Scientist: What surface does this minibinder cover on its target, a Spiroplasma protein containing a cysteine peptidase family C39 domain?

The target sequence: MKYPFVQQEIENDCGLACLAMIYRFYFKKKLLINDIKKDIFLTKLGINLLELKQLASNYNLLLKSYNINFDKLKSLIIVKPLIIQIYNANVGFHFVVIYKKKKNKWLVANPEDIELSWKNIEDFAKIFTNVVISTNIINKFFITNKKKMNKIKNFSPFLIPNYLYYSLIIIINNLFLWNGNPF

The starting binder: DPELRIDFENLYNYLKDAVRRAKETDDRRIQKEYVLDGVIILGNIYSVLAELAPEEVERFVGYIQELEKGAAEGRAIEALEKIIAFAKEVLNQ

Predicted starting complex, target first:
Amino acid sequence: MKYPFVQQEIENDCGLACLAMIYRFYFKKKLLINDIKKDIFLTKLGINLLELKQLASNYNLLLKSYNINFDKLKSLIIVKPLIIQIYNANVGFHFVVIYKKKKNKWLVANPEDIELSWKNIEDFAKIFTNVVISTNIINKFFITNKKKMNKIKNFSPFLIPNYLYYSLIIIINNLFLWNGNPF
Amino acid sequence: DPELRIDFENLYNYLKDAVRRAKETDDRRIQKEYVLDGVIILGNIYSVLAELAPEEVERFVGYIQELEKGAAEGRAIEALEKIIAFAKEVLNQ
């Protein structure tokens, strides 16, 4: 399939669906959201931009972020799939894939939808966050020089100072053990 | 590095959204989950801050210590709002 579509399975895994679509686009192989979930701890907010880029490297994908205003985004010639970040107060942060442009429409794979569809570009103007993510394949040489991230990177004692790690663990424990009004 | 700044601003916006959602609910279980989601983001904020503005790391750690007290005393949201204000100050530099 030339332009893969993967529907999200739950409210907060749209970024993983985007990753699965990009993987299928470049490697012509299925990647299941449930397999990707083993490599990350998802919060109710879903995957953030940093986490998405780091997770993609485990699947031989190079994602890079750019701050691009909407007028510039509209003018881009789309040769490789793009991921854009959108936001609204009801849904929160959300990622969609753009495969192609034709006139005033983009071919959009939105993980919330049931299928790939042509959408009016101007419908994105008010919800676009200015975050655009380019996609590419990682060279095998770069993979051997990078260590894979563990499942909860931000709490790894190898990635943050020990005193910060213990403080975060204490904070989490206090939040779980609090029976009154903790907030 | 402009990509680091994009990453930092994105994390700041996620932290703000977590705290907003925690304040908008009366359900203490849901509120606790959003506060926890905000705390989880702080590890990522540290990682980017350490490269983007290493001179600000000591201040950040101070706010984490205030959050530790706040979580024990039922003031976790207040302490997270101070971290949000700190992150905004870094972005305005």

Colleague: It covers two patches. One mixes polar and nonpolar groups, including target K44, L45, K53, Y87 and F93, and meets binder helices 1 and 2. The other is largely hydrophobic, runs from target I160 to F183, and mainly meets helices 2 and 3. All structures and outcomes here are computed predictions about the interface, not measurements.

Scientist: How does G74I+A76R compare with the start?

Colleague: It gives a large predicted loss. Binder G74, in a loop, makes a backbone hydrogen bond with target F183, while A76 in helix 4 rests against that residue. The candidate cannot be placed reliably, so its contacts are unknown. This turn may need small residues, but neither change is tested alone.

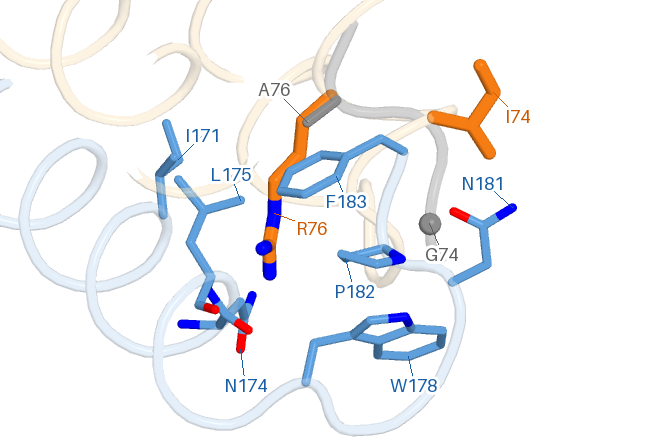
G74I+A76R overlaid on the earlier pose near target P182 and F183, with old side chains gray, new ones orange and target residues blue. Each close-up shows one of several predicted models, with close polar atoms joined by dashes; the text follows the consensus of the predictions, so the two can differ.

Scientist: What about E3L+E68D, in helices 1 and 3?

Colleague: The calculation strongly disfavors it. Binder E3 forms a salt bridge with target K53 and hydrogen bonds with S65, while binder E68 bonds to target S167 and touches I170 and I171. No dependable pose emerges afterward. Leucine cannot replace those polar side-chain interactions, and aspartate has less reach, so either could contribute.

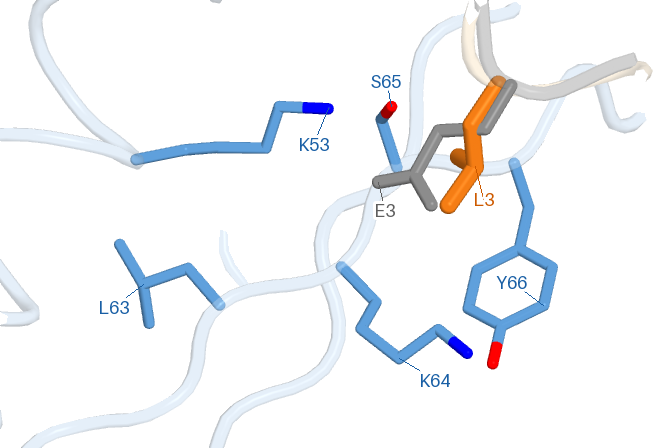
E3L superimposed on the earlier pose, beside target K53 and S65.

Scientist: And I6Y, in helix 1?

Colleague: The modelled interface deteriorates sharply. Isoleucine lies across target S65, Y66 and N67, whereas tyrosine keeps only the latter two. Binder R21 and D37 gain contacts, but N10 loses its hydrogen bond to the target L49 backbone, and binder N13 and Y14 lose some packing. The bulky ring may displace the helix.

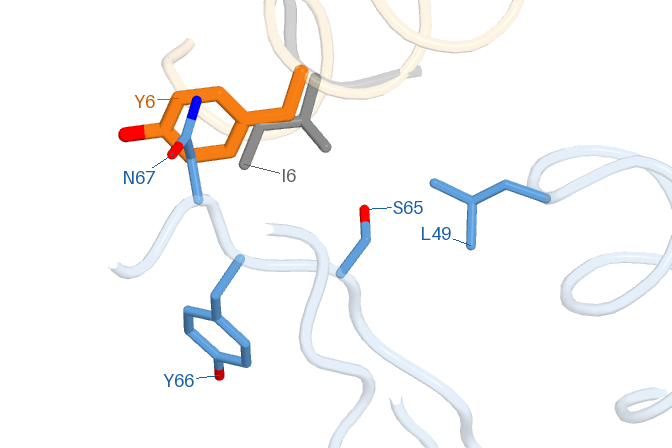
I6Y beside target L49, S65, Y66 and N67.

Scientist: What does D37E do in helix 2?

Colleague: It is expected to reduce affinity greatly. Aspartate touches target T43 and L45 and bonds to the K44 backbone. Glutamate keeps all that and adds a hydrogen bond to T43, but binder Y14 loses packing with target L45 and I47, as does binder N13 with target F93. Accommodating the longer side chain seems to cost helix 1 its fit.

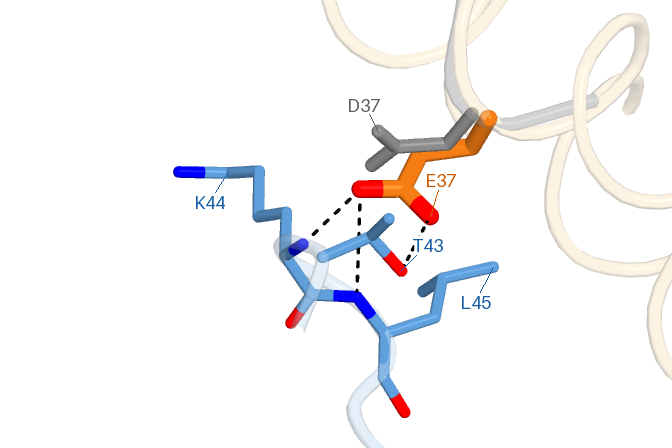
D37E with target T43, K44 and L45.

Scientist: How does Y46F fare, in the same helix?

Colleague: The prediction is essentially unchanged, so the start remains the current lead. Both rings sit against target I160, P161 and L164, suggesting that the hydroxyl is dispensable. Backbone hydrogen bonds from binder G74 and R75 to the target's tail disappear without evident cost.

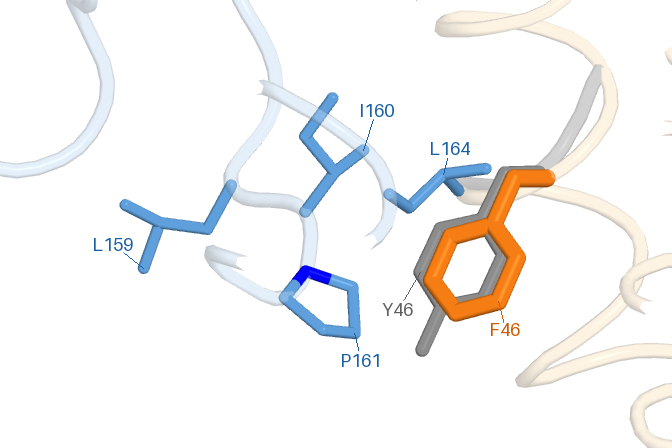
Y46F next to target I160, P161 and L164.

Scientist: What follows from N10P, in helix 1?

Colleague: A large predicted loss. Asparagine hydrogen bonds to target Q85 and the L49 backbone, and with proline the binder's placement becomes uncertain. Proline lacks both the side-chain amide and the backbone NH that a helix uses, so it could harm the contacts and the fold together.

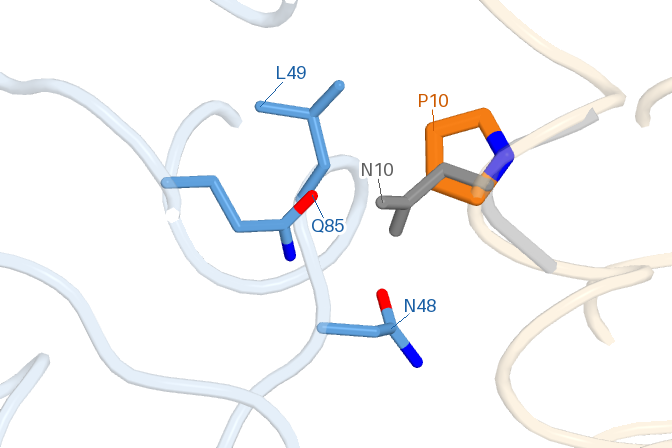
N10P laid onto the earlier pose, near target L49 and Q85.

Scientist: And V61M, in helix 3?

Colleague: The calculation is indifferent. Valine touches target Y163, and methionine also reaches L164, while binder E68 loses its hydrogen bond to target S167. Those differences may cancel, or both may matter little.

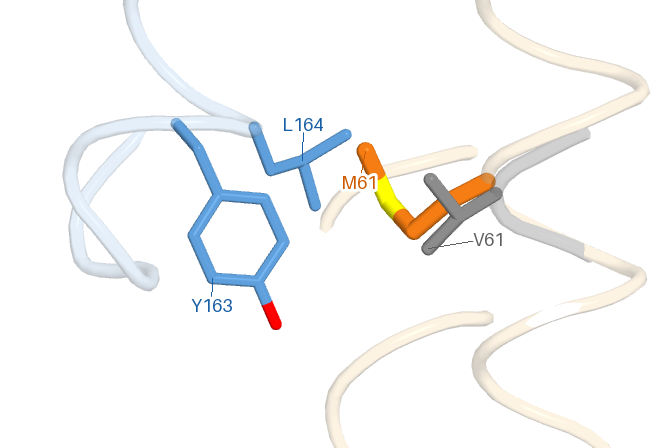
V61M alongside target Y163 and L164.

Scientist: What happens with N44V, in helix 2?

Colleague: It is heavily disfavored by the calculation. Asparagine leans on target L50 and hydrogen bonds to E51, but the valine candidate has no trustworthy placement. Valine cannot supply that bond, which may explain the loss.

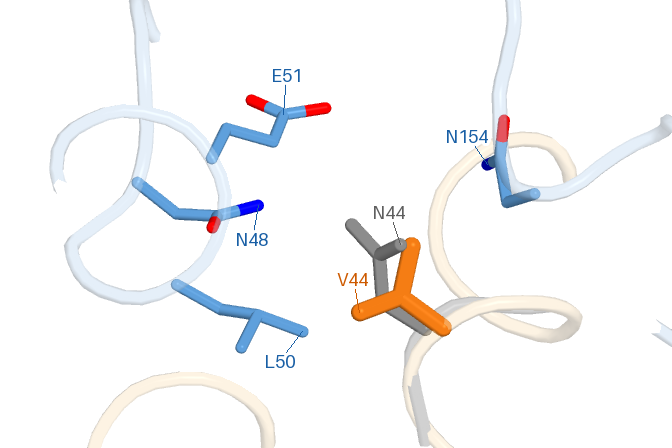
N44V overlaid on the earlier pose, by target L50 and E51.

Scientist: And N44M at the same position?

Colleague: Predicted affinity again falls steeply, and the pose is unresolved. Methionine is longer, more flexible and better suited to helices than valine, yet it cannot donate a hydrogen bond to target E51 either. Together, these candidates suggest that the polar amide matters.

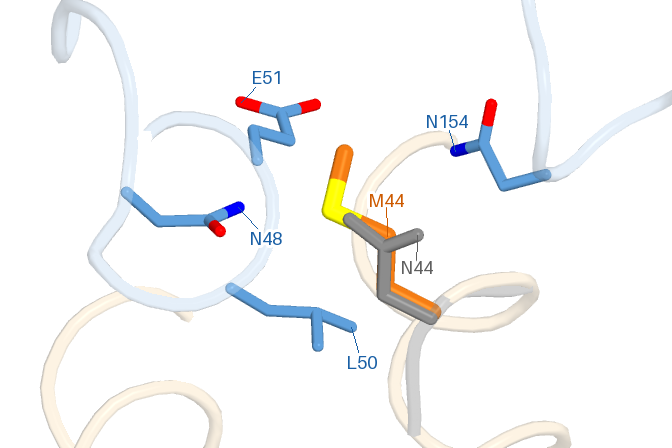
N44M set onto the earlier pose, near target N48, L50 and E51.

Scientist: How about V39K, also in helix 2?

Colleague: The modelled interface deteriorates badly. Valine meets target I171 on the hydrophobic patch, and lysine leaves no credible bound arrangement. Burying a charge among nonpolar side chains is the likely penalty.

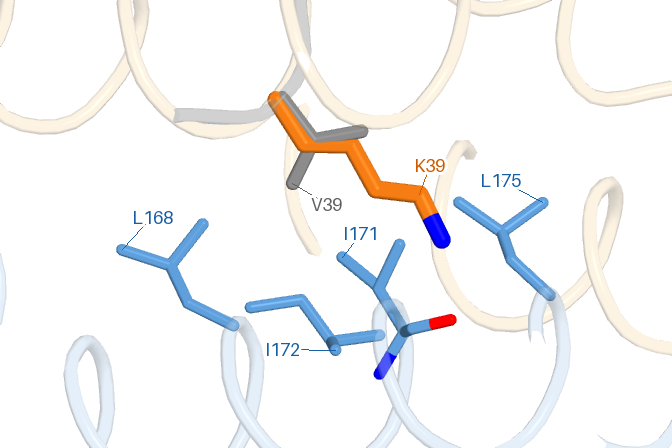
V39K superimposed on the earlier pose, among target L168, I171, I172 and L175.

Scientist: What does D17E bring to helix 1?

Colleague: A predicted gain, and it becomes the current lead. Aspartate hydrogen bonds to target Y87 and contacts both Y87 and F93. Glutamate preserves this and also reaches target L45, so its extra methylene probably improves the packing. Binder R20 gives up its bond to target Y87, and binder K32 its packing with target L175.

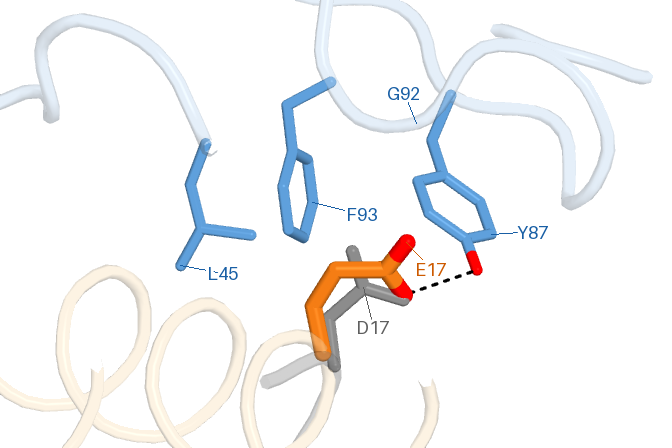
D17E with target L45, Y87 and F93.

Scientist: With D17E carried forward, what does V61I do?

Colleague: Expected affinity stays about level, and valine is retained. Like methionine, isoleucine adds target L164 to the existing Y163 contact. Extra hydrophobic bulk appears to buy little here.

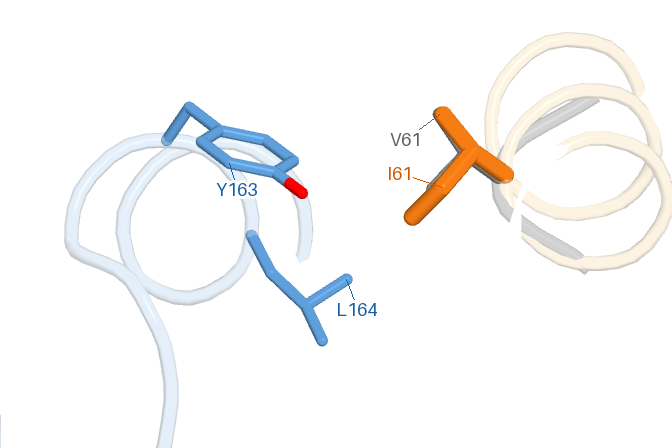
V61I beside target Y163 and L164.

Scientist: And R21E, in helix 1?

Colleague: That is a large predicted loss. In the current lead, arginine lies against target L45, while the glutamate candidate cannot be positioned with confidence. That contact alone does not explain the result, although a negative charge one turn from binder E17 could be unfavorable.

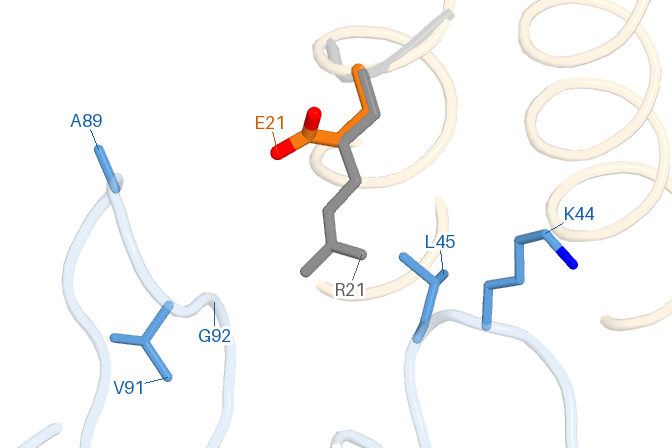
R21E laid onto the earlier pose, near target K44, L45 and V91.

Scientist: What about R20E+F60M, in helices 1 and 3?

Colleague: The calculation strongly disfavors the pair. Binder R20 now hydrogen bonds to the target A89 backbone, while binder F60 only grazes target L164. The new contacts are too uncertain to read. Glutamate cannot donate hydrogen bonds as arginine does, and replacing phenylalanine might disturb the binder's own packing, but the effects cannot be separated.

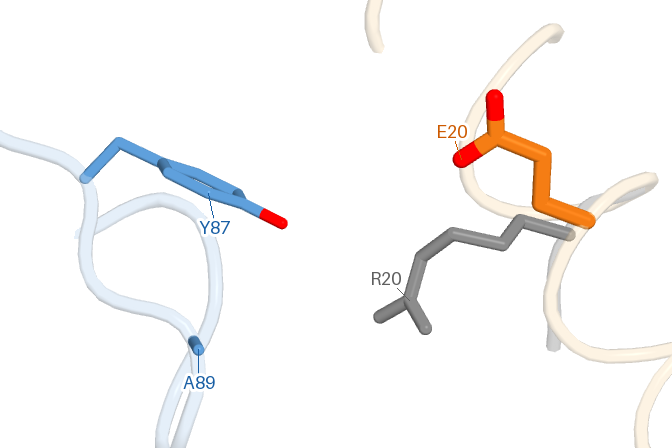
R20E with target Y87 and A89.

Scientist: How does L36A fare, in helix 2?

Colleague: It is expected to enhance affinity and joins D17E in the current lead. Alanine touches target I172 and F176, as leucine does. Meanwhile, binder K32 gains packing with target L175 and F176, and binder V39 with target L168. The smaller side chain may let the helices settle closer together.

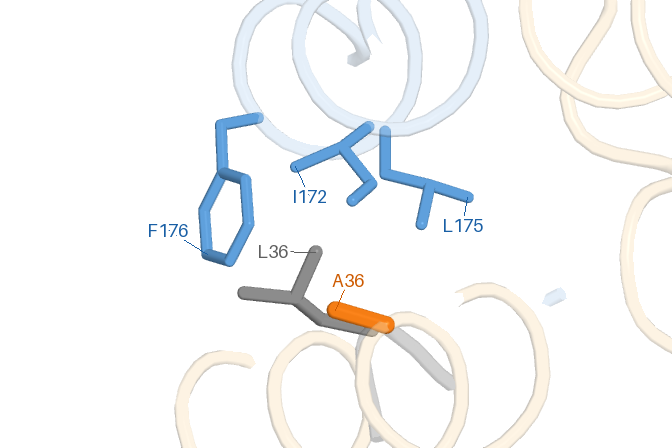
L36A facing target I172, L175 and F176.

Scientist: What does L11Y do in helix 1?

Colleague: The modelled interface deteriorates greatly. Leucine contacts target N48, and tyrosine adds a hydrogen bond to it and reaches L50. Binder D7 also picks up target L50 while losing a bond to S65, and binder N44 and V48 both lose their hold on target L50. The ring may crowd helix 2 away from that residue.

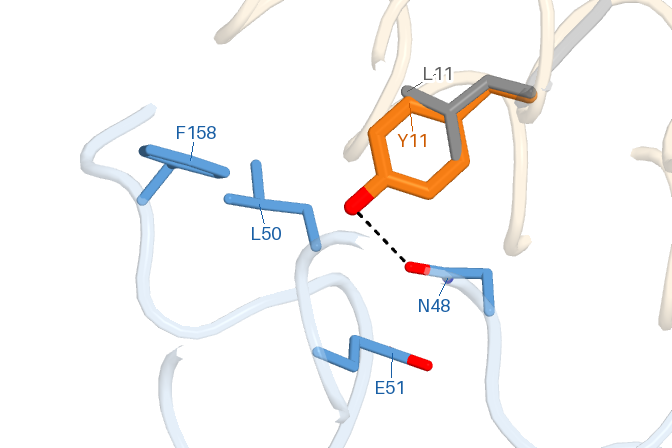
L11Y near target N48, L50 and E51.

Scientist: And I6L+E68V, in helices 1 and 3?

Colleague: The calculation favors this candidate, which becomes the current lead. Leucine keeps isoleucine's contacts with target S65, Y66 and N67 and adds L49. Valine gives up the hydrogen bond to target S167 and the I170 contact, resting against S167 and I171. Elsewhere, binder R28 gains target P182, while binder D7 and A36 lose target S65 and I172, respectively. Better nonpolar fit is plausible, but neither change can be credited alone.

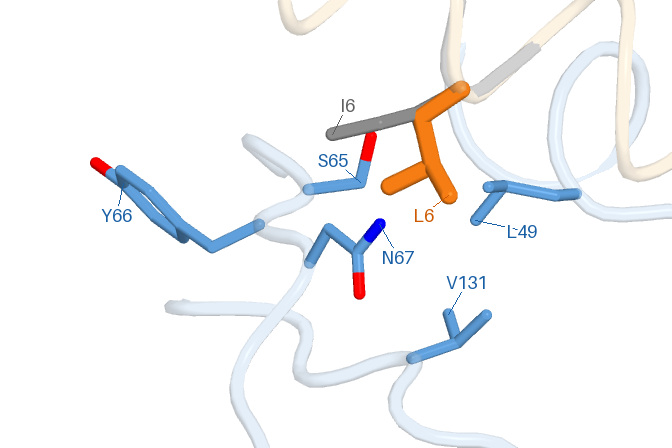
I6L beside target L49, S65, Y66 and N67.

Scientist: Which candidate ranks highest overall?

Colleague: The one carrying I6L+D17E+L36A+E68V, with a confidently modelled interface and a large predicted gain over the start.

Its sequence: DPELRLDFENLYNYLKEAVRRAKETDDRRIQKEYVADGVIILGNIYSVLAELAPEEVERFVGYIQELVKGAAEGRAIEALEKIIAFAKEVLNQ

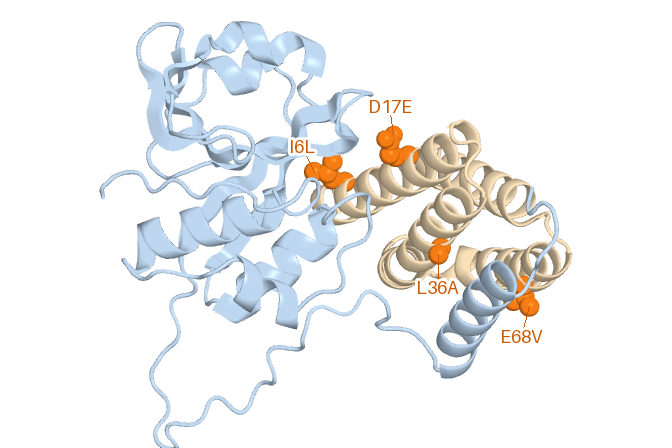
The whole final complex, with the target pale blue, the binder pale orange and the side chains of I6L+D17E+L36A+E68V as orange spheres.

Scientist: So what does this target want from a binder?

Colleague: On the mixed patch, the predictions favor polar groups of the appropriate length: binder N10 for target L49 and Q85, binder E17 for target Y87, binder D37 for the target K44 backbone, and binder N44 for target E51. Lengthening aspartate to glutamate is favored at 17 but disfavored at 37. Binder E3, D7, Y14, R20 and R21 add further modelled contacts, with an aliphatic residue at 6.

Against the hydrophobic patch, they favor a small binder residue at 36 and a nonpolar one at 39. Either tested ring serves at 46, several hydrophobic side chains serve at 61, and valine at 68 is favored in company with leucine at 6.

They argue against tyrosine at binder positions 6 and 11, proline at 10, glutamate at 21, lysine at 39 and nonpolar replacements at 44. Paired changes also suggest caution at 3, 20, 60, 74 and 76, and with aspartate at 68. An added contact appears useful only when the rest of the interface keeps its fit.